The target is the protein component of ribonuclease P from Planctomycetota.

Target sequence: MNNVDLSERFPKEHRLRKIPGFIRVYQHRCSVSDRLVILYGCRNEAGISRLGLSVSRKVGNAVVRNRWKRLLREAFRLSNQKLPVAIDLVVIPKRGGQPCLASLVNSLGSLSWELDRRLRKKIQGR

Starting nanobody, numbered sequentially along the chain: QVQLQESGGGLVQPGGSLRLSCAASGTDVEINFMGWYRQAPGKERELVASIAPLNVIKYAESVEGRFTISRDNVKNTLYLQMNSLKPEDTAMYYCRDDITESWGQGTQVTVSS

In silico complex, binder last:
Amino acid sequence: MNNVDLSERFPKEHRLRKIPGFIRVYQHRCSVSDRLVILYGCRNEAGISRLGLSVSRKVGNAVVRNRWKRLLREAFRLSNQKLPVAIDLVVIPKRGGQPCLASLVNSLGSLSWELDRRLRKKIQGR
Amino acid sequence: QVQLQESGGGLVQPGGSLRLSCAASGTDVEINFMGWYRQAPGKERELVASIAPLNVIKYAESVEGRFTISRDNVKNTLYLQMNSLKPEDTAMYYCRDDITESWGQGTQVTVSS
Repeated sequence: MNNVDLSERFPKEHRLRKIPGFIRVYQHRCSVSDRLVILYGCRNEAGISRLGLSVSRKVGNAVVRNRWKRLLREAFRLSNQKLPVAIDLVVIPKRGGQPCLASLVNSLGSLSWELDRRLRKKIQGR
Repeated sequence: QVQLQESGGGLVQPGGSLRLSCAASGTDVEINFMGWYRQAPGKERELVASIAPLNVIKYAESVEGRFTISRDNVKNTLYLQMNSLKPEDTAMYYCRDDITESWGQGTQVTVSS
């Protein structure tokens, strides 16, 4: 196992900047969801996909919220090469979800490609 | 199961004001992509205003400056404040959760003298 702690497993270039990045993603008004999460997304010009997490206090206490963040970061890291390229993603956990790594990998995979399809339609329809 | 209940419509004179409410359950107005749509007789349903997290808001050009979308995250309720109403604003107004594509039943707004 690498000596890198968990906070450094997720490279900075794959992190979406907090407020400015989230606002830009929301301005594109493109989202998808399943039982576990909502994904908002937009194209970027960075050439790589980036992840932002928005975990509401409504999903649980600090322990529950930190578990969500940890699982989502790991799911993104494991899925990154299989995800659409050059998409900024904001992931919002839903209240009442029972996440595990496998389910979040599946959610990110399927939802991100549906989001990619919707983003392509918006570009073509303009 | 998402349920959206609109209220606050009615008959109003040109230049008047109305405030529409949309009480939501089964969805969270704070984190969802929410919107107000309207449909006039013989026309297609159109976006009036939408709100996303961090209060990212968009208005139809025809209502900008006159209408204000907002929400109360504690009451889980979406609002549309409509000022300087015109006869062309006459329509059935619908609340929508764009994520789940759920619609309310609608509330009628009629602007005439």

All structures here were modeled, so every effect on binding is a prediction rather than a measurement.

The first step combined F33->D in the nanobody's CDR1 with P53->Y and L54->I in CDR2. F33 had packed against target R29 and Y40, with a backbone hydrogen bond to Y40. P53 had rested on target Y26 and Y40, and L54 on I19 and Y26. This variant's predicted affinity was far lower than that of the start, which remained the running best. No reliable pose emerged, perhaps because so much hydrophobic packing changed at once.

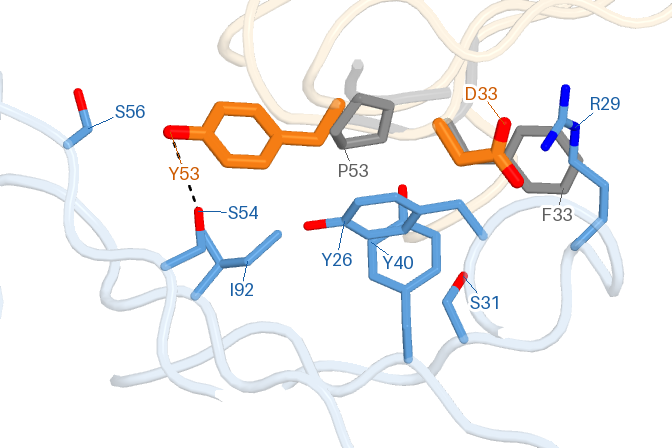
P53->Y and F33->D near target Y26, R29 and Y40, with old side chains gray, new ones orange and target residues blue. Each close-up shows one of several predicted models, with close polar atoms joined by dashes; only those that persist from model to model count as bonds in the text.

The next step paired F33->E with S50->Q in CDR2, where the serine had hydrogen-bonded to target R29. The computed call was improved binding, and both substitutions were carried forward. E33 kept the backbone bond to target Y40 and packed on R29, while Q50 both bonded to and packed on that arginine. An acid beside R29 plausibly helped, although no salt bridge appeared. Nanobody N73 also gained a backbone bond to target K58.

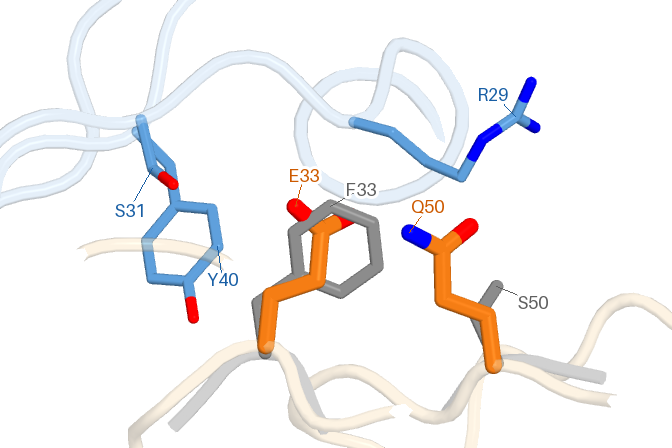
F33->E and S50->Q with target R29, S31 and Y40.

D28->L in CDR1 came with I99->Y in CDR3. D28 had formed a salt bridge with target K58, and I99 had lain against target S31, V32 and I38. With these applied, predicted binding was greatly reduced, and both were dropped. The model could not place the nanobody with confidence. Leucine cannot pair with a lysine's charge, and tyrosine may have been too bulky for the strand surface.

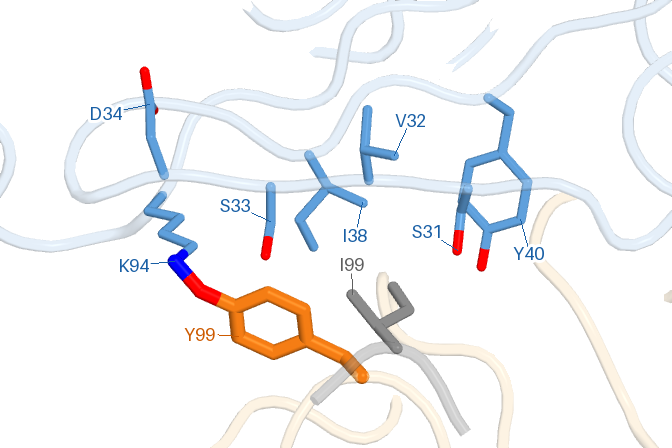
I99->Y with target S31, V32, I38 and Y40.

D28->Q, N32->T and V56->Q followed. Besides the D28 salt bridge, these affected CDR1's N32, which only grazed target I38 and Y40, and CDR2's V56, which packed on target I23, Y26 and Q27. The modeled consequence was worse binding, so the running best stood. Q28 turned to target R95, T32 stayed marginal, and Q56 bonded to target Q27 and R29 but left I23. E33 lost its backbone bond to target Y40. The new polar contacts apparently did not repay these losses.

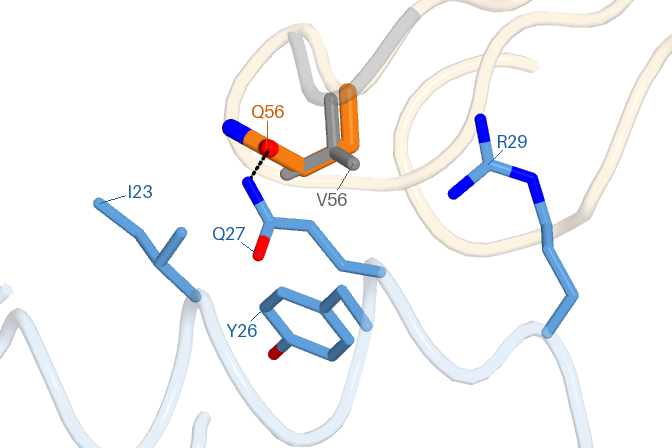
V56->Q with target I23, Y26, Q27 and R29.

Another step made A52->S and K58->I in CDR2. A52 had been just within reach of target Y26, and the nanobody's K58 had packed on target R29 despite their like charges. This variant was predicted to bind far worse and was discarded. S52 remained marginal and I58 still met R29, but nanobody I99 lost its packing on target S31, V32 and I38. Any relief of repulsion may have been outweighed by that distant loss.

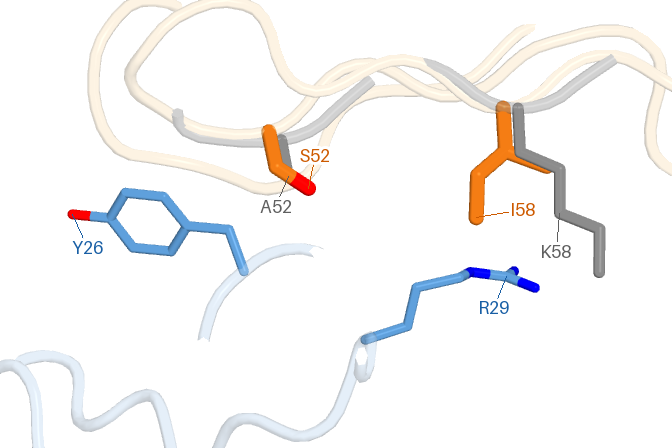
K58->I and A52->S with target Y26 and R29.

P53->V and L54->V changed neighbors that both leaned on target Y26, with P53 also touching Y40. Per the model, binding moved sharply downward, and neither was kept. There was no dependable pose to inspect. Proline may have held the CDR2 turn in shape, and valine has less reach than leucine.

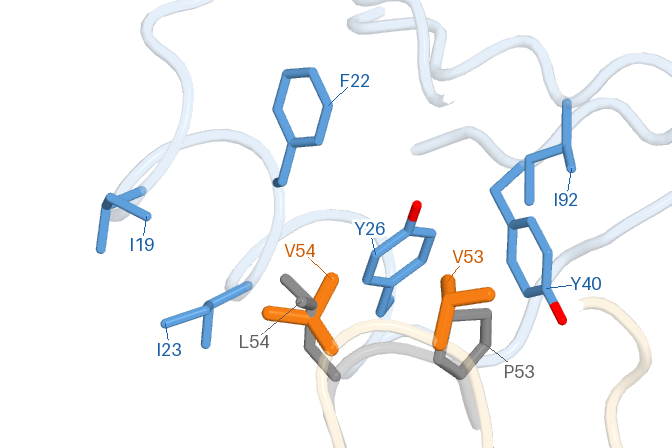
P53->V and L54->V with target F22, I23, Y26 and Y40.

I31->L in CDR1 was tried with V56->Y. I31 had packed on target I38 and I92 and made a backbone bond to Y40, while V56 sat against target I23, Y26 and Q27. Predicted affinity was much lower than for the running best, which stayed in place. The pose was too uncertain to read, though a large ring could have crowded the helix where valine had fitted.

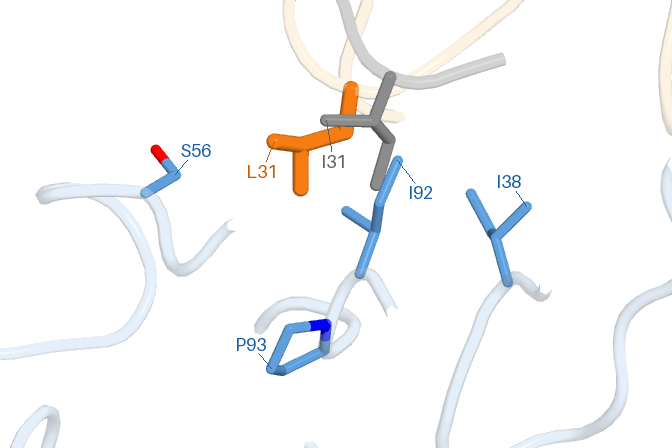
I31->L with target I38, S56 and I92.

D28->N and P53->Y altered the salt bridge to target K58 and the packing on target Y26 and Y40. The computed verdict was greatly weakened binding, and the pair was rejected. Again no convincing pose formed. Asparagine keeps roughly aspartate's shape without its charge, but the charge could not be blamed alone, since the proline was also gone.

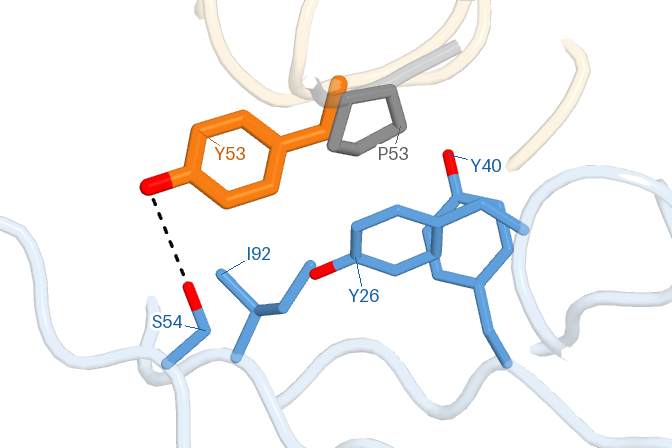
P53->Y with target Y26, Y40, S54 and I92.

N32->H and K58->W replaced the asparagine at the edge of target I38 and Y40 and the lysine beside target R29. With both applied, binding was predicted to be enhanced, and this became the running best. H32 packed on target I38 and W58 on R29, although E33's packing on R29 and N73's bond to target K58 were lost. Tryptophan removes a like charge and offers arginine an aromatic face. Isoleucine had also removed the charge, so the ring or the accompanying histidine may have mattered more.

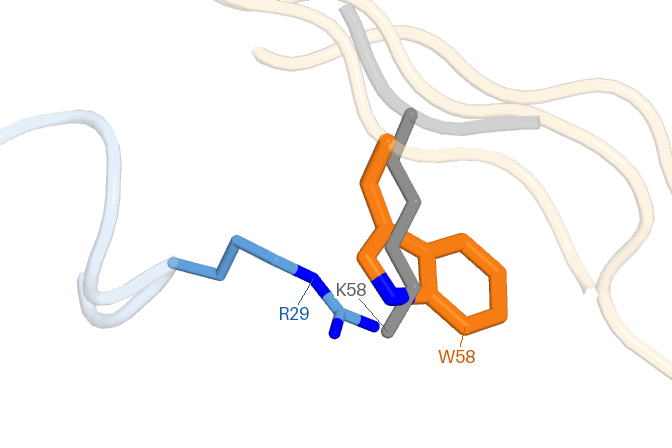
K58->W with target R29.

D28->F, L54->M and I99->L came next. D28 still paired with target K58, L54 touched target Y26, and I99 now packed on target I38 and Y40. In the model the consequence was poorer binding, and the set was left behind. F28 lay against target R95, M54 spread over I19, F22, I23 and Y26, and L99 covered S31, V32, S33 and I38. Wider packing was not enough, possibly because the salt bridge had been sacrificed.

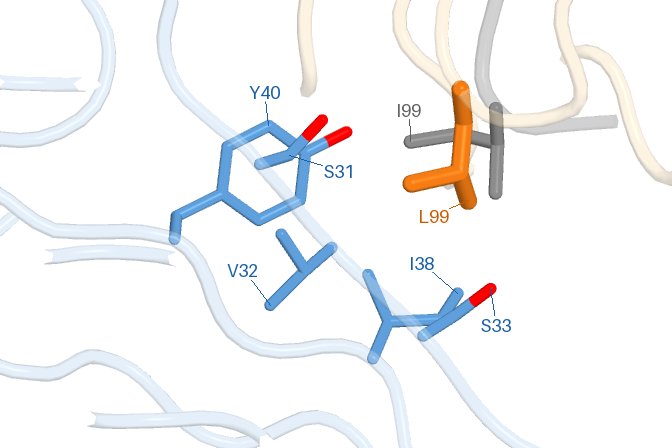
I99->L with target S31, V32, S33, I38 and Y40.

E33->I, Q50->S and W58->R were made together. E33 had supplied a backbone bond to target Y40, while Q50 bonded to target R29 and W58 packed on it. The variant was expected to bind about as well as the running best and did not replace it. I33 kept the backbone bond and packed on R29 and Y40, and S50 bonded to R29. R58 reached the backbone of target Q27 but put a positive charge beside R29 again, so gains and costs may have canceled.

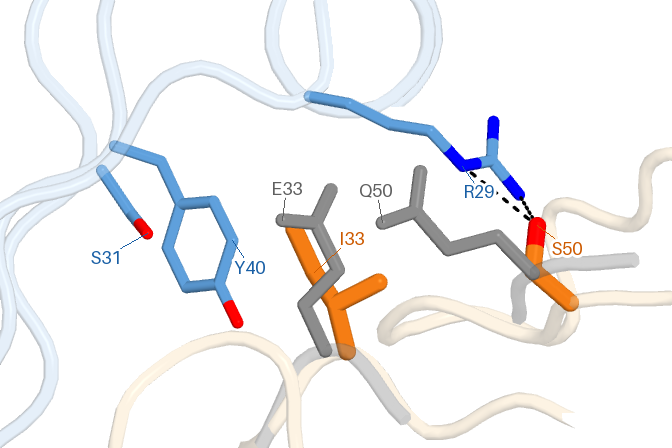
E33->I and Q50->S with target R29, S31 and Y40.

Q50->S was then paired with I57->T, at a CDR2 position with no lasting target contact. Q50 had been hydrogen-bonded to target R29. Per the model, binding moved upward, and both substitutions were adopted. S50 only brushed R29, T57 made no steady contact, and E33 regained its packing on R29. These contacts explained little, beyond suggesting that the glutamine's bond was dispensable.

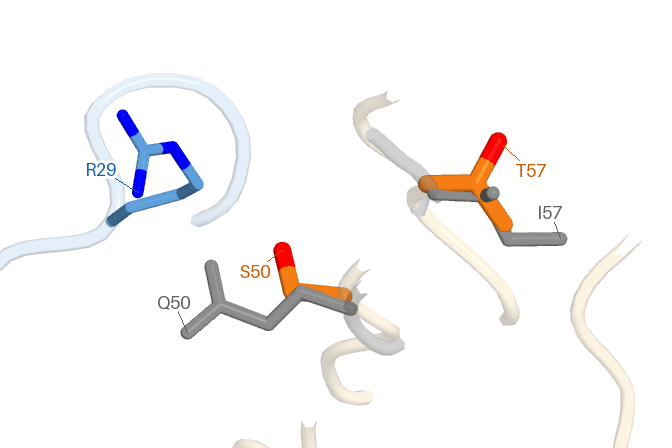
Q50->S and I57->T with target R29.

I31->F and E33->T changed the CDR1 residues whose backbones bonded to target Y40. Their side chains had packed on target I38 and I92, and on R29, respectively. Predicted affinity was similar, and the running best was retained. F31 left I38 and lay against target S56, K58 and I92, while T33 gave up R29 and added a hydrogen bond to Y40. Both backbone bonds survived, which may explain the tolerance.

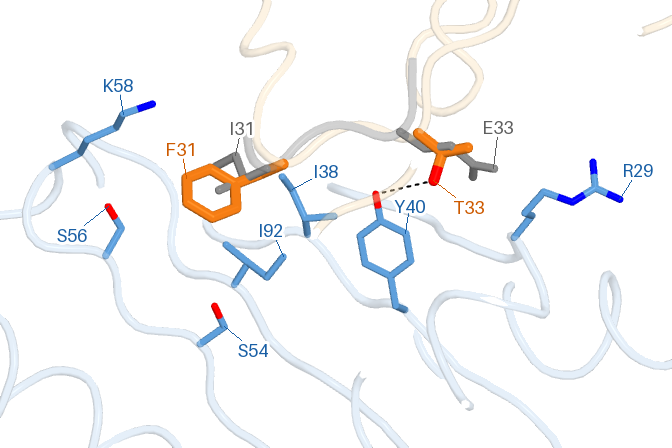
I31->F and E33->T with target R29, I38, Y40, K58 and I92.

I31->L and L54->V revisited the packing on target I38 and I92 and on target Y26. The computed call was much weaker binding, and neither was carried forward. L31 kept the backbone bond to target Y40 and the contact with I92 but exchanged I38 for S56, and V54 still touched Y26. Such small shifts did not account for the drop, although each substitution had already appeared in another poorly predicted variant.

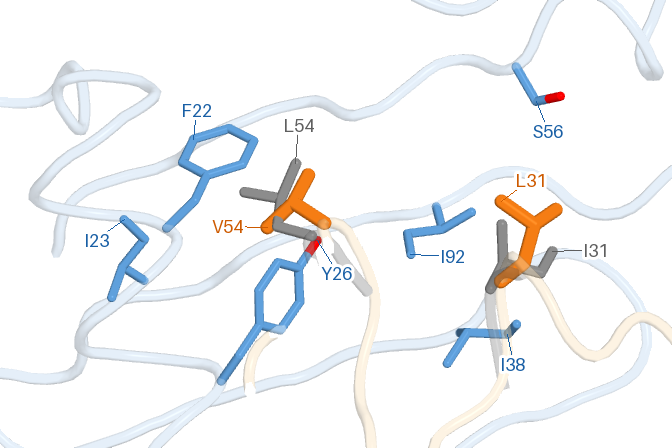
I31->L and L54->V with target Y26, I38, S56 and I92.

E33->F and S50->Q acted around target R29, which E33 packed on and S50 scarcely reached. With these applied, modeled binding was reduced, so E33 and S50 stayed. F33 covered target R29, C30, S31 and Y40 and kept its backbone bond, and Q50 bonded to R29 again. The richer contacts did not explain the decline. Losing the acid near the arginine was a possible cost, though variants with isoleucine or threonine there had held level.

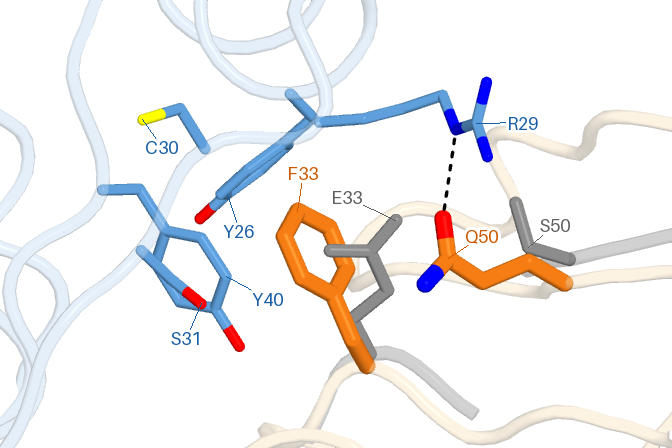
E33->F and S50->Q with target R29, C30, S31 and Y40.

V29->L and I31->T in CDR1 were joined by E101->R in CDR3. Neither V29 nor E101 had consistently touched the target, while I31 packed on target I38 and I92 and bonded to Y40 through its backbone. The predicted consequence was better binding, and all three entered the running best. T31 kept Y40 and I92, and nanobody I99 picked up target I38 and Y40. L29 made no steady contact, and R101 sat near the like charge of target R118. The smaller T31 may have let CDR3 settle, but no substitution could be credited alone.

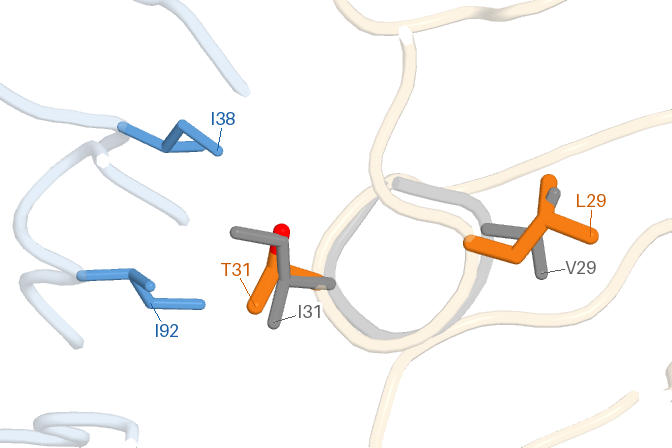
I31->T and V29->L with target I38 and I92.

H32->T and E33->D followed. H32 by then only skimmed target I38 and Y40, while E33 packed on target R29 and Y40 and made its backbone bond to Y40. This variant was predicted to bind far worse and was set aside. T32 just reached Y40, and D33 held on to Y40 but lost R29. Aspartate may have been too short to bring its charge to the arginine, although the threonine could also have contributed.

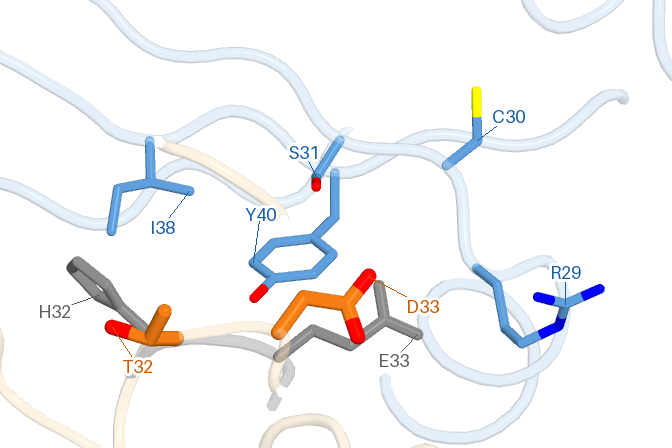
E33->D and H32->T with target R29, I38 and Y40.

T31->R and L54->Q replaced the threonine against target Y40 and I92 and the leucine on target Y26. Per the model, binding moved downward, leaving the running best unchanged. R31 kept the backbone bond and packed on target S56 and I92, and Q54 still met Y26. With the contacts largely intact, the cost may have come from adding positive charge near a basic surface or a polar group against the aromatic ring.

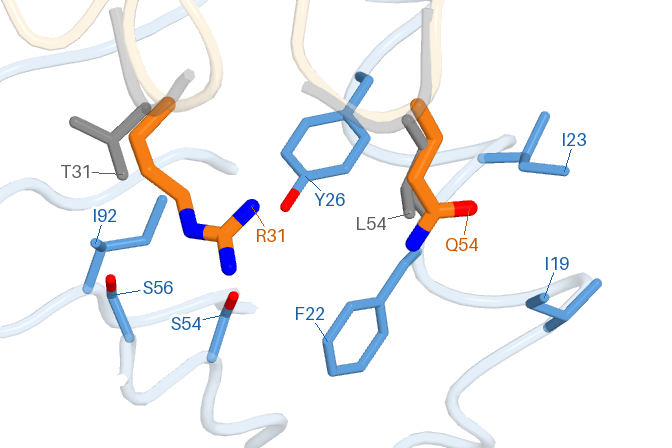
T31->R and L54->Q with target Y26, S56 and I92.

The best design overall carried V29->L, I31->T, N32->H, F33->E, I57->T, K58->W and E101->R, with position 50 back at serine. It was predicted to bind far better than the start, with a confidently modeled interface.

Final sequence: QVQLQESGGGLVQPGGSLRLSCAASGTDLETHEMGWYRQAPGKERELVASIAPLNVTWYAESVEGRFTISRDNVKNTLYLQMNSLKPEDTAMYYCRDDITRSWGQGTQVTVSS

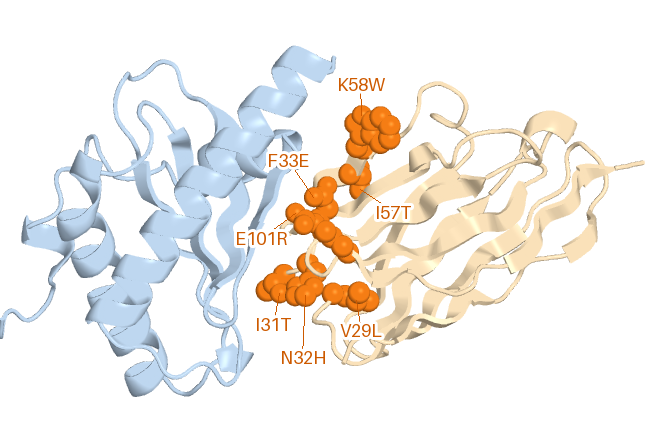
The whole final complex, with the target pale blue, the nanobody pale orange and side chains that differ from the start as orange spheres.

The predictions favored a binder anchored on target Y40 through the backbone of nanobody positions 31 and 33, with acidic D28 and E30 facing target K58. On the target helix bearing I23, Y26 and Q27, they favored compact nonpolar side chains: nanobody A52, P53, L54 and V56. Target R29 was best served by nanobody E33 and W58, with a small serine at 50. The best design also had threonine at 31 against target I92, histidine at 32, and isoleucine at 99 against target I38 and Y40.

Because substitutions always came in groups, the cautions apply to combinations. Every variant that replaced nanobody D28, P53, L54, V56 or I99 had weaker predicted binding, as did those with leucine or arginine at 31, threonine at 32 or aspartate at 33. Extra contacts alone were a poor guide, and the predictions favored keeping the salt bridges, backbone bonds and CDR2 packing over simply covering more of the target.